Reading side-chain swaps in a minibinder

The target is a DUF6922 domain-containing protein from the Patescibacteria group.

Target sequence: MQQKKIPQKLQSVLWSSGVRKLNSERDKNYIIHQILSYGGLDEILWLFEKYGASQIIKTFTTTAFKDYRKARFYFVKNILLNLEDRDMSELLYVKNIPRDIRP

Starting minibinder: MTEKEKILKEALKEYQKAIEEGGLGEEDEVLEALEKVLSDETIRIIEEAIKKGEQSPFNFLAINMYYYYKKLKERKERREQ

The predicted pose of the binder on its target:
């Protein structure tokens, strides 16, 4: 069965917009990066079911998103996507560690 | 979800938890965490999935985790020569 709407349970990870306002095709780059950057395994598995590995790799490698913690960036790059050998600039993805951390 | 998929999911969950809690920064720490989650049974399940070529999110992620484990293990062995 094809899922057309984004599950409400993802709202805790997809905080920039109400989940009902998000469109899975229009907002896919945001959704992919946000879940890779902040999601737990259940959210990550949903992401792979929804978009497939090819689209996730394409978004991750071709559309940089400067919002990752350093450890998460390497978890995604090296372990989730097996891209350790891919030349990617950490500076395009990893945000500075702020002194004042906000959700 | 099959029993094999449950085993792979649990291994992935435990590894992600270790990363999120510890911020595993060094390769030896990452390798130690991977060794804890990749039991002999889990490795056999992953190797069978590779052999069969079956595609699923569980298999894809577990296989990638296993490949990274092997890469780190080989690097450590070379450093110890």
């Amino acid at each position: 069965m094809q899922q057309k709407k984004i599950p409400q349970k993802l709202q805790s990870v997809l905080w920039s917009s109400g989940v009902r306002k998000l469109n899975s095709e229009r907002d896919k780059n945001y959704i992919i990066h946000q879940i890779l950057s902040y999601g737990g395994l259940d959210e990550i598995l949903w992401l792979f079911e929804k978009y497939g590995a090819s689209q996730i790799i394409k978004t991750f490698t071709t559309t940089a998103f400067k919002d990752y913690r350093k450890a998460r960036f390497y978890f995604v790059k090296n372990i989730l996507l097996n891209l350790e050998d891919r030349d990617m600039s950490e500076l395009l993805y990893v945000k500075n560690i702020p002194r004042d951390i906000r959700p | 979800m099959t029993e094999k998929e449950k085993i792979l999911k649990e291994a992935l969950k435990e590894y992600q938890k270790a990363i999120e809690e510890g911020g595993l920064g060094e390769e030896d720490e990452v390798l130690e965490a991977l060794e804890k989650v990749l039991s002999d049974e889990t490795i056999r399940i992953i190797e069978e999935a590779i052999k069969k070529g079956e595609q699923s999110p569980f298999n894809f992620l577990a296989i990638n985790m296993y490949y990274y484990y092997k890469k780190l293990k080989e690097r450590k062995e070379r450093r110890e020569q």

Everything said here about binding, structures and outcomes alike, comes from computer prediction rather than measurement.

1. Q: The starting design is the first template, the best design so far on which swaps are made. What do Pro57→Arg, Leu61→Asp and Tyr68→His do in its fourth helix? A: They make a far poorer predicted binder, and the template stays. In the template, Pro57 rests against target Phe48 and Glu49, Leu61 against target Phe48 and Leu80, and Tyr68 hydrogen-bonds to target Asn78. The variant cannot be placed reliably, so its contacts are unknown. Burying aspartate among hydrophobic side chains is plausibly costly, but any of the swaps could contribute.

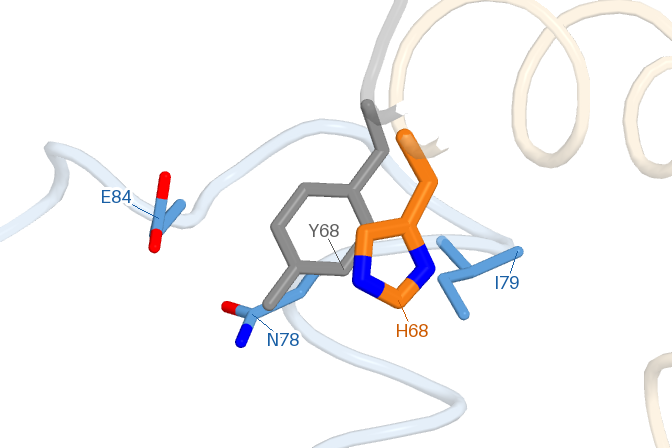
Tyr68→His overlaid on the template's pose, with the old side chain gray, the new one orange, and target Asn78, Ile79 and Glu84 blue. These views use one predicted model apiece and draw its polar contacts as dashes; only those that persist from model to model count as bonds in the text.

2. Q: How does Glu27→Lys fare in the binder's second helix? A: The variant is a comparable predicted binder and is not kept. Glutamate sits near the similarly negative target Glu84, whereas lysine forms a salt bridge with it, and binder Tyr68 gains a hydrogen bond to it too. This charge pairing apparently counts for little.

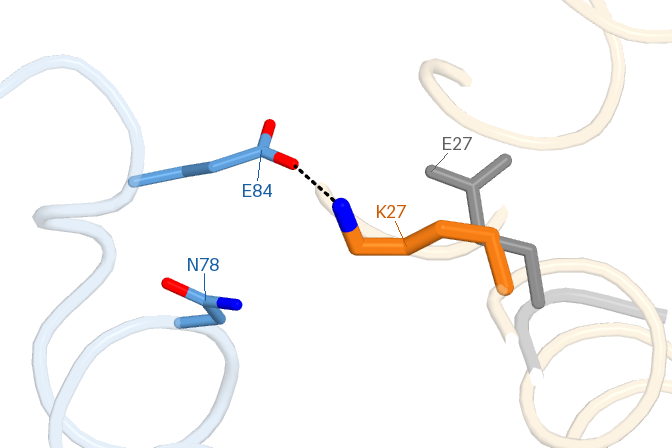
Glu27→Lys beside target Asn78 and Glu84.

3. Q: What comes of Lys9→Arg in the binder's first helix? A: Predicted binding is about the same, so lysine stays. Arginine preserves the salt bridge to target Asp42 but loses the packing against target Leu45. Either positive side chain seems to serve.

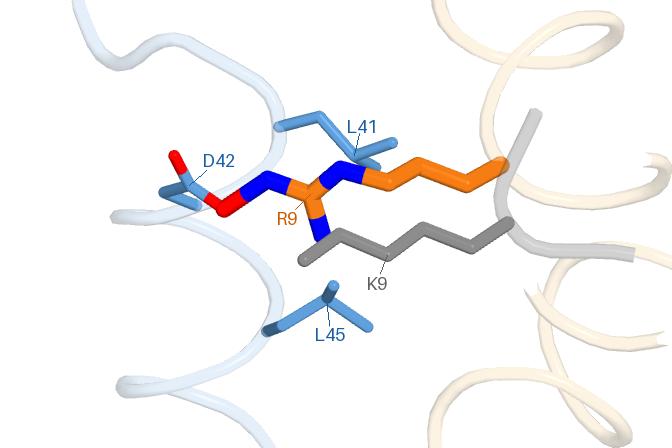
Lys9→Arg with target Leu41, Asp42 and Leu45.

4. Q: What if Lys13→Leu in the first helix joins Tyr68→Ala and Arg75→Lys in the fourth? A: The result is a poorer predicted binder and is set aside. Binder position 13 still touches target Leu41, and position 75 still pairs with target Glu84. Alanine keeps the tyrosine's contact with target Ile79 but no longer reaches Asn78 or Glu84, and some packing disappears elsewhere. Losing the ring is a likely cause, though it is not tested alone.

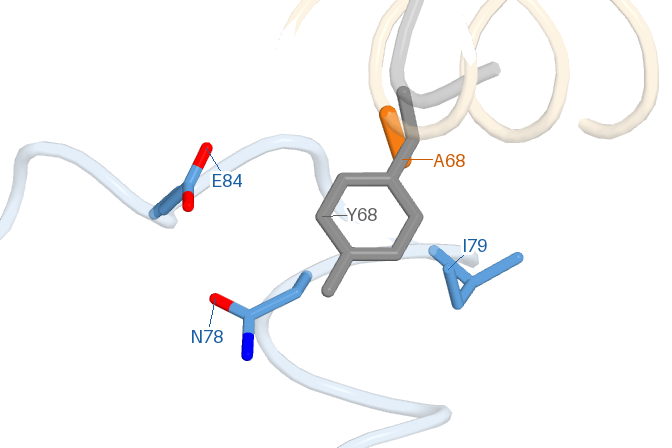
Tyr68→Ala facing target Asn78, Ile79 and Glu84.

5. Q: How does the binder respond to Gln16→Met in its first helix? A: It is a better predicted binder and becomes the template. Glutamine hydrogen-bonds to the backbone of target Gly39 and Leu41. Methionine gives up those bonds, keeps contact with target Gly40 and Phe75, and adds packing against Leu41 and Ile44, while binder Lys9 leaves target Leu45. In this template, a flexible nonpolar chain seems to suit the hydrophobic patch.

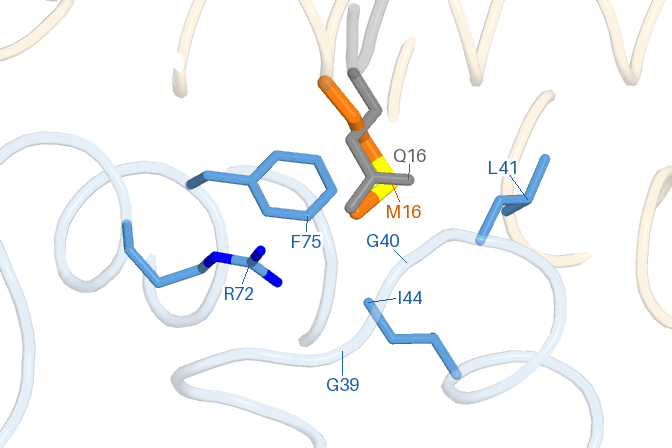
Gln16→Met among target Gly39, Gly40, Leu41, Ile44 and Phe75.

6. Q: What follows from Glu27→Leu in the second helix with Leu61→Val and Arg75→His in the fourth? A: A poorer predicted binder emerges, and the template holds. Binder Leu27 and His75 make no lasting target contact, so the arginine's salt bridge to target Glu84 is gone. Valine still meets target Phe48 and Leu80, but it is shorter and less suited to a helix. Either the lost bridge or the smaller side chain could matter.

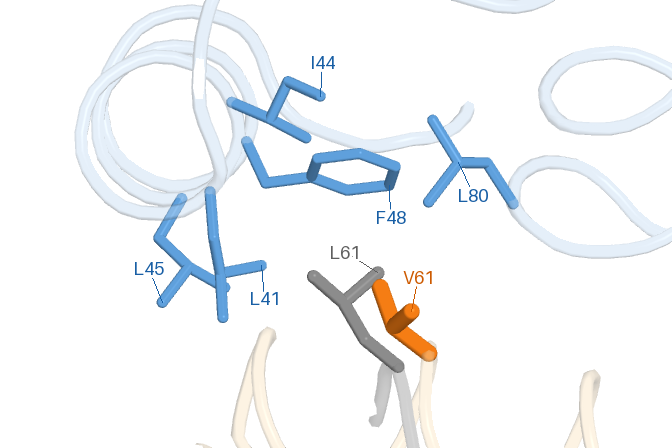
Leu61→Val near target Ile44, Leu45, Phe48 and Leu80.

7. Q: What is the effect of Lys71→Arg in the fourth helix? A: It gives a similar predicted binder and is not carried forward. Both side chains form a salt bridge with target Glu84, which fits the exchange of one long, positive residue for another.

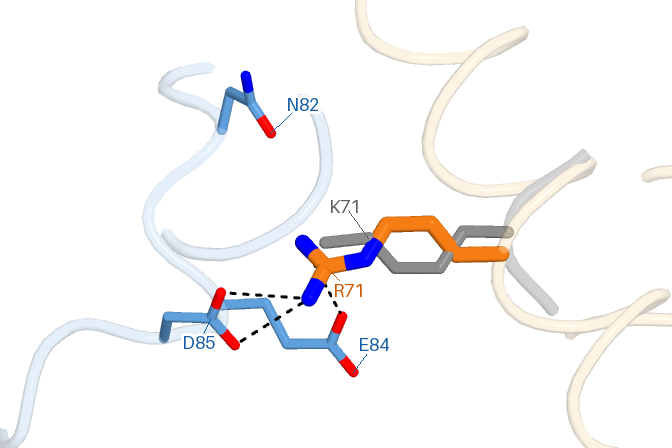
Lys71→Arg beside target Asn82, Glu84 and Asp85.

8. Q: And if Lys71→Arg comes with Glu20→Tyr in the first helix and Glu26→Phe in the following loop? A: This combination is a poorer predicted binder and is dropped. Binder Glu20 has salt bridges to target Arg69 and Arg72, while tyrosine only grazes Arg69. Position 26 loses its faint contact with target Tyr74, and binder Arg71 keeps its bridge and adds a hydrogen bond to target Asn82. Since Lys71→Arg alone is neutral, suspicion falls on the other swaps, especially the lost charge at 20.

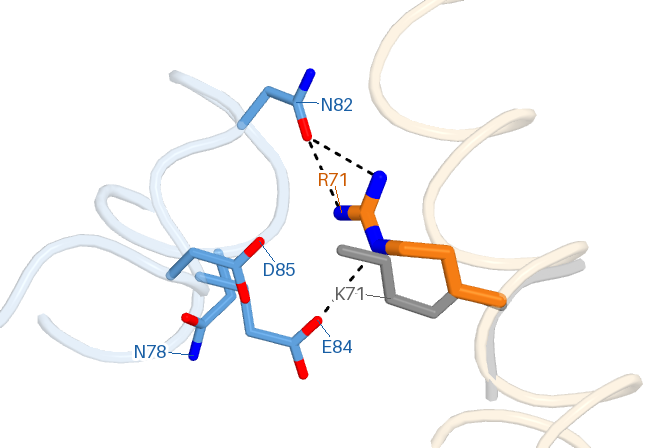
Lys71→Arg with target Asn78, Asn82, Glu84 and Asp85.

9. Q: Where does Phe58→Arg, in the fourth helix, leave the design? A: It yields a better predicted binder, which takes over as the template. Phenylalanine lies against target Leu45, whereas arginine hardly reaches it, so the contacts do not explain the gain. A bulky aromatic ring may simply be ill suited to this spot.

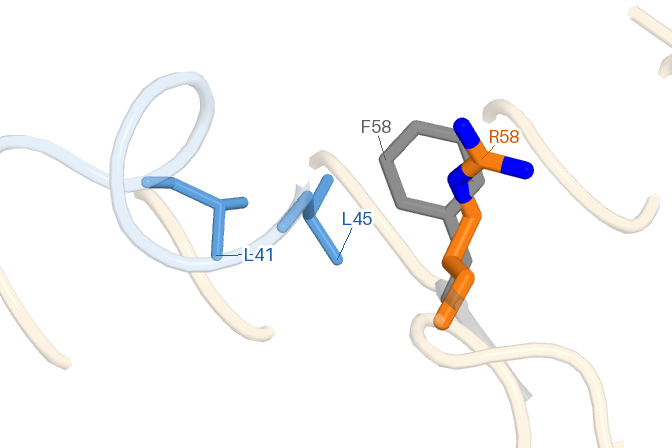
Phe58→Arg near target Leu41 and Leu45.

10. Q: What happens with Tyr15→Leu in the first helix, Gly25→Thr in the loop and Arg58→Val in the fourth helix? A: Together they make a better predicted binder, and all three enter the template. Leucine covers target Phe75 and Ile79 as tyrosine does, and valine, like arginine, only brushes target Leu45. Threonine meets target Lys70, Ala71 and Tyr74, where glycine has no stable contact. Binder Lys9, Glu20 and Val30 also gain packing, against target Leu45, Arg72 and Tyr74 respectively, although binder Tyr68 loses its hydrogen bond to target Asn78. The broader interface may explain the result, but no single swap can take the credit.

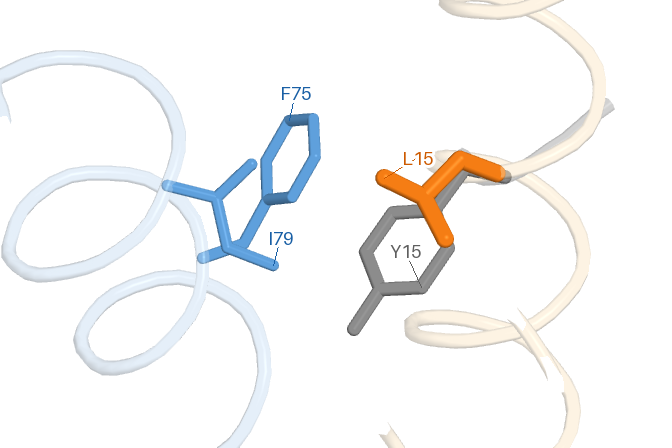
Tyr15→Leu against target Phe75 and Ile79.

11. Q: How does Glu27→Gln do in the second helix? A: The variant is neither a better nor a poorer predicted binder, and glutamate remains. Glutamine replaces the like-charge pairing with a hydrogen bond to target Glu84. As in round 2, relieving that apparent repulsion brings no clear benefit.

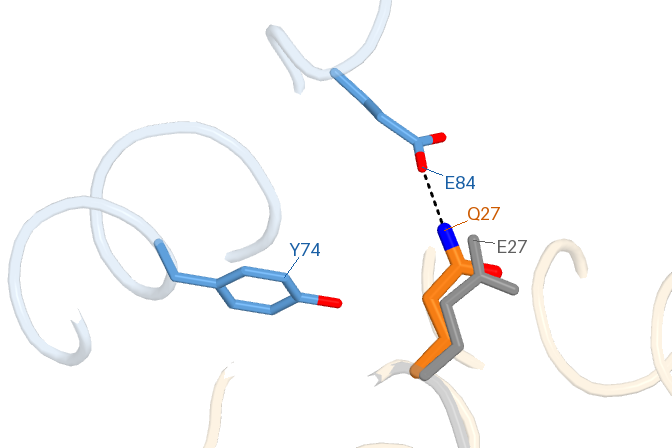
Glu27→Gln with target Tyr74 and Glu84.

12. Q: What about Val30→Arg in the second helix, plus Val58→Tyr and Asn64→Gln in the fourth? A: The design is a poorer predicted binder, so none is kept. Arginine loses the valine's contact with target Tyr74, while tyrosine puts a ring back against target Leu45. Glutamine retains the hydrogen bond to the backbone of target Leu80, packing against that residue instead of Asn82. Binder Lys13, Leu15 and Glu20 each lose packing as well, suggesting a disturbed fit that cannot be traced to one swap.

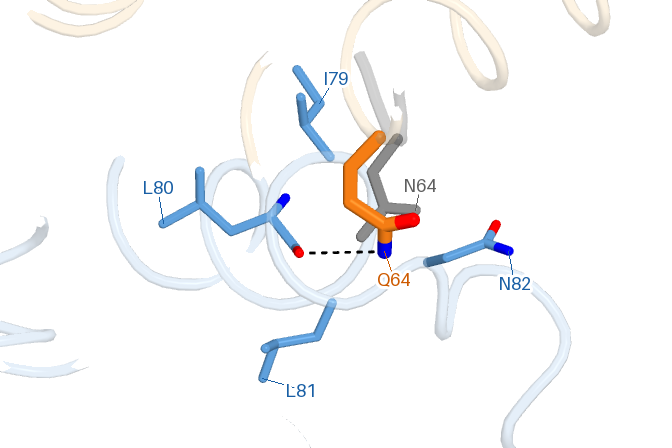
Asn64→Gln beside target Ile79, Leu80, Leu81 and Asn82.

13. Q: What do Lys4→Arg, Ile45→Leu and Asn59→Val do in the binder's first, third and fourth helices? A: They leave a comparable predicted binder, and the template is unchanged. None of these positions holds a steady contact with the target before or after, which probably explains the indifference.

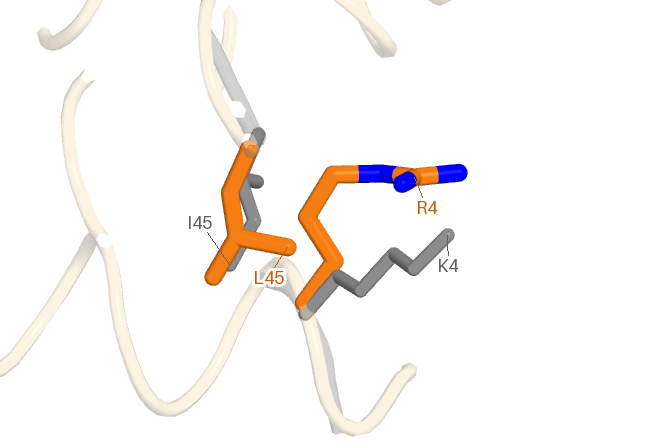
Lys4→Arg and Ile45→Leu, with no target residue near enough to show.

14. Q: How do Leu24→Lys in the loop and Phe60→Asp and Lys71→Tyr in the fourth helix fare together? A: Predicted binding hardly moves, and the swaps are left behind. Position 24 only skims the target either way. Aspartate gives up the ring's packing against target Phe48 and Ala53. Tyrosine replaces salt bridges to target Glu84 and Asp85 with packing and a hydrogen bond. Elsewhere, contacts with target Tyr74 are lost, but new hydrogen bonds to target Asn78 and Asn82 may compensate.

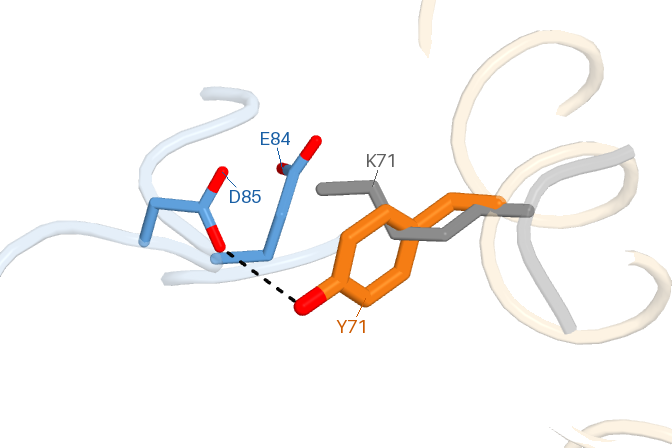
Lys71→Tyr facing target Glu84 and Asp85.

15. Q: What results from Glu27→Arg in the second helix with Asn64→His and Lys71→Arg in the fourth? A: It is a similar predicted binder, so the template stands. Binder Arg27 pairs with target Glu84, as does Arg71, which loses the lysine's bridge to target Asp85. Histidine keeps the hydrogen bond to the backbone of target Leu80 and packs more widely, while binder Thr25 and Met65 lose touch with target Tyr74 and Ile79 respectively. The gains and losses may cancel.

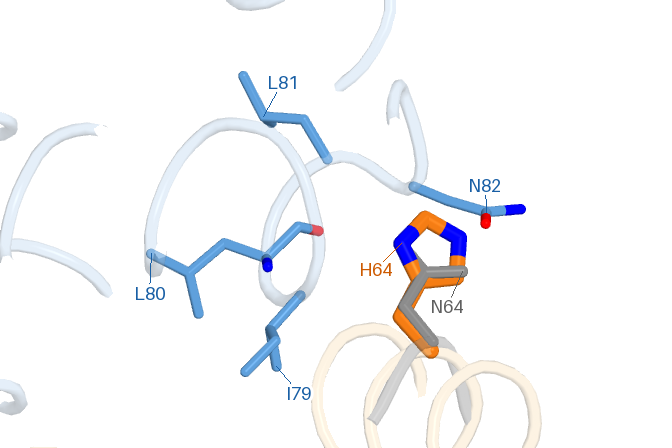
Asn64→His with target Ile79, Leu80, Leu81 and Asn82.

16. Q: What does Leu61→Tyr do in the fourth helix? A: As a predicted binder the variant is level with the template, which keeps leucine. Tyrosine retains contact with target Phe48 and Leu80, reaches Ile44 and Leu45, and hydrogen-bonds to the Ile44 backbone. The site seems to have room for a larger side chain, but the extra contacts bring no evident advantage.

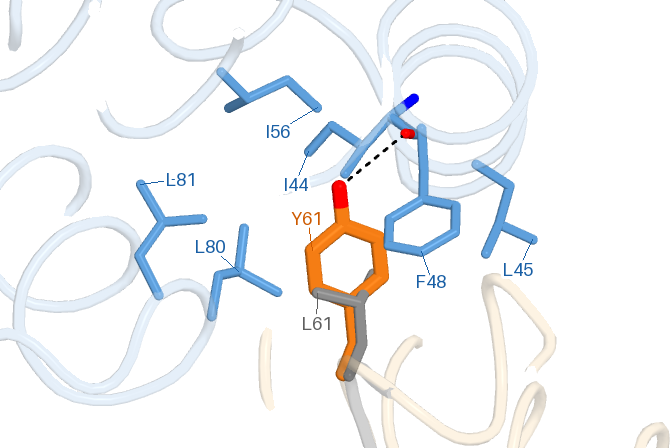
Leu61→Tyr among target Ile44, Leu45, Phe48 and Leu80.

17. Q: What if Lys13→Arg and Met16→Glu in the first helix accompany Phe60→Tyr in the fourth? A: A comparable predicted binder results and is not adopted. Arginine trades packing against target Leu41 for a salt bridge to Asp42. Glutamate keeps only target Phe75 among methionine's partners but pairs with target Arg72, and tyrosine covers target Phe48 and Ala53 as before. New charge pairs, including binder Glu20 with target Arg69, may offset the lost packing.

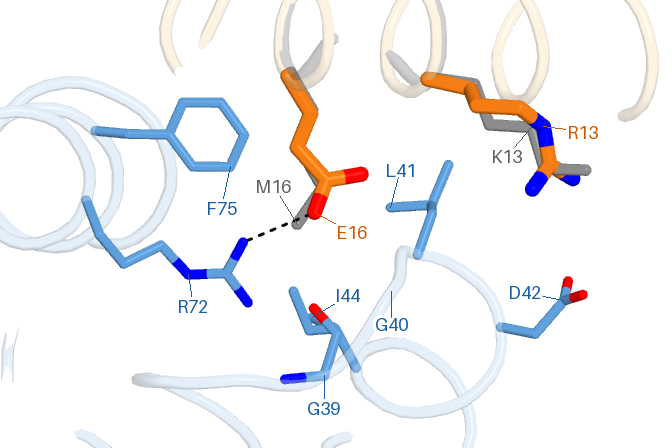
Met16→Glu and Lys13→Arg near target Leu41, Asp42, Ile44, Arg72 and Phe75.

18. Q: How do Ile7→Val, Met16→Gln and Glu20→Asp, all in the first helix, turn out? A: Predicted binding is essentially unchanged, and the template stays. Position 7 has no stable target contact, and aspartate preserves the salt bridge to target Arg72. Glutamine exchanges some packing for its earlier hydrogen bonds to the backbone of target Gly39 and Leu41. Methionine's advantage in round 5 may therefore depend on the surrounding sequence, or be masked here by the other swaps.

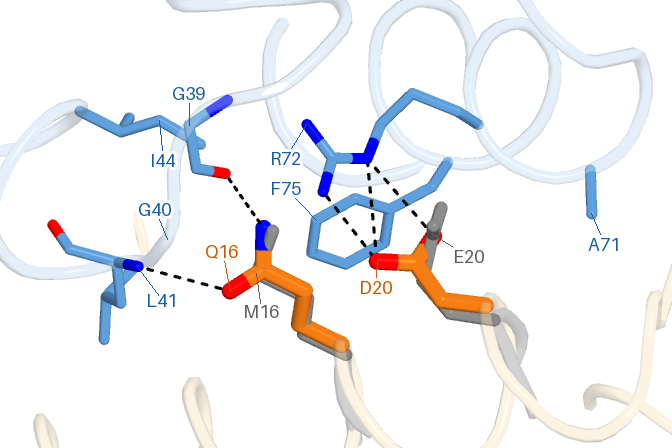
Met16→Gln and Glu20→Asp near target Gly39, Leu41, Arg72 and Phe75.

The best design overall is the template from round 10, a far better predicted binder than the start, with a confidently modelled interface. It carries Tyr15→Leu, Gln16→Met, Gly25→Thr and, by way of arginine, Phe58→Val.

Final sequence: MTEKEKILKEALKELMKAIEEGGLTEEDEVLEALEKVLSDETIRIIEEAIKKGEQSPVNFLAINMYYYYKKLKERKERREQ

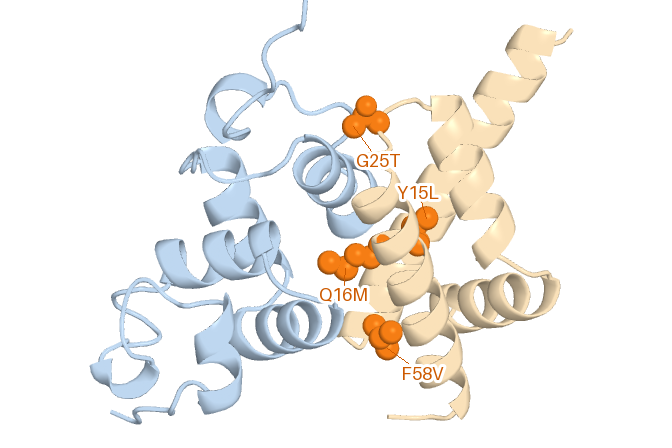
The final complex, with the target pale blue, the binder pale orange and the side chains that differ from the start as orange spheres.

The predictions favor a binder whose first and fourth helices cover the target's hydrophobic residues. In the first helix, Leu12, Leu15, Met16 and Ile19 supply nonpolar surface for target Leu41, Ile44, Phe75 and Ile79, although position 16 also accepts glutamine or glutamate alongside other swaps. In the fourth, position 61 suits leucine or tyrosine against target Phe48 and Leu80, position 64 a hydrogen-bond donor for the target Leu80 backbone, and position 68 a tyrosine spanning target Tyr74, Asn78 and Ile79. Binder Thr25 and Val30 extend the interface around target Tyr74.

Around this core, the predictions favor an acidic residue at binder position 20 for target Arg72, and positive residues at 9 and 75 for target Asp42 and Glu84. Binder positions 27, 60 and 71 appear tolerant, and 58 does best without an aromatic ring. The changes to avoid, each seen only in combination, are charges at binder positions 30, 57 or 61, smaller side chains at 61 or 68, and loss of the salt bridges at 20 or 75.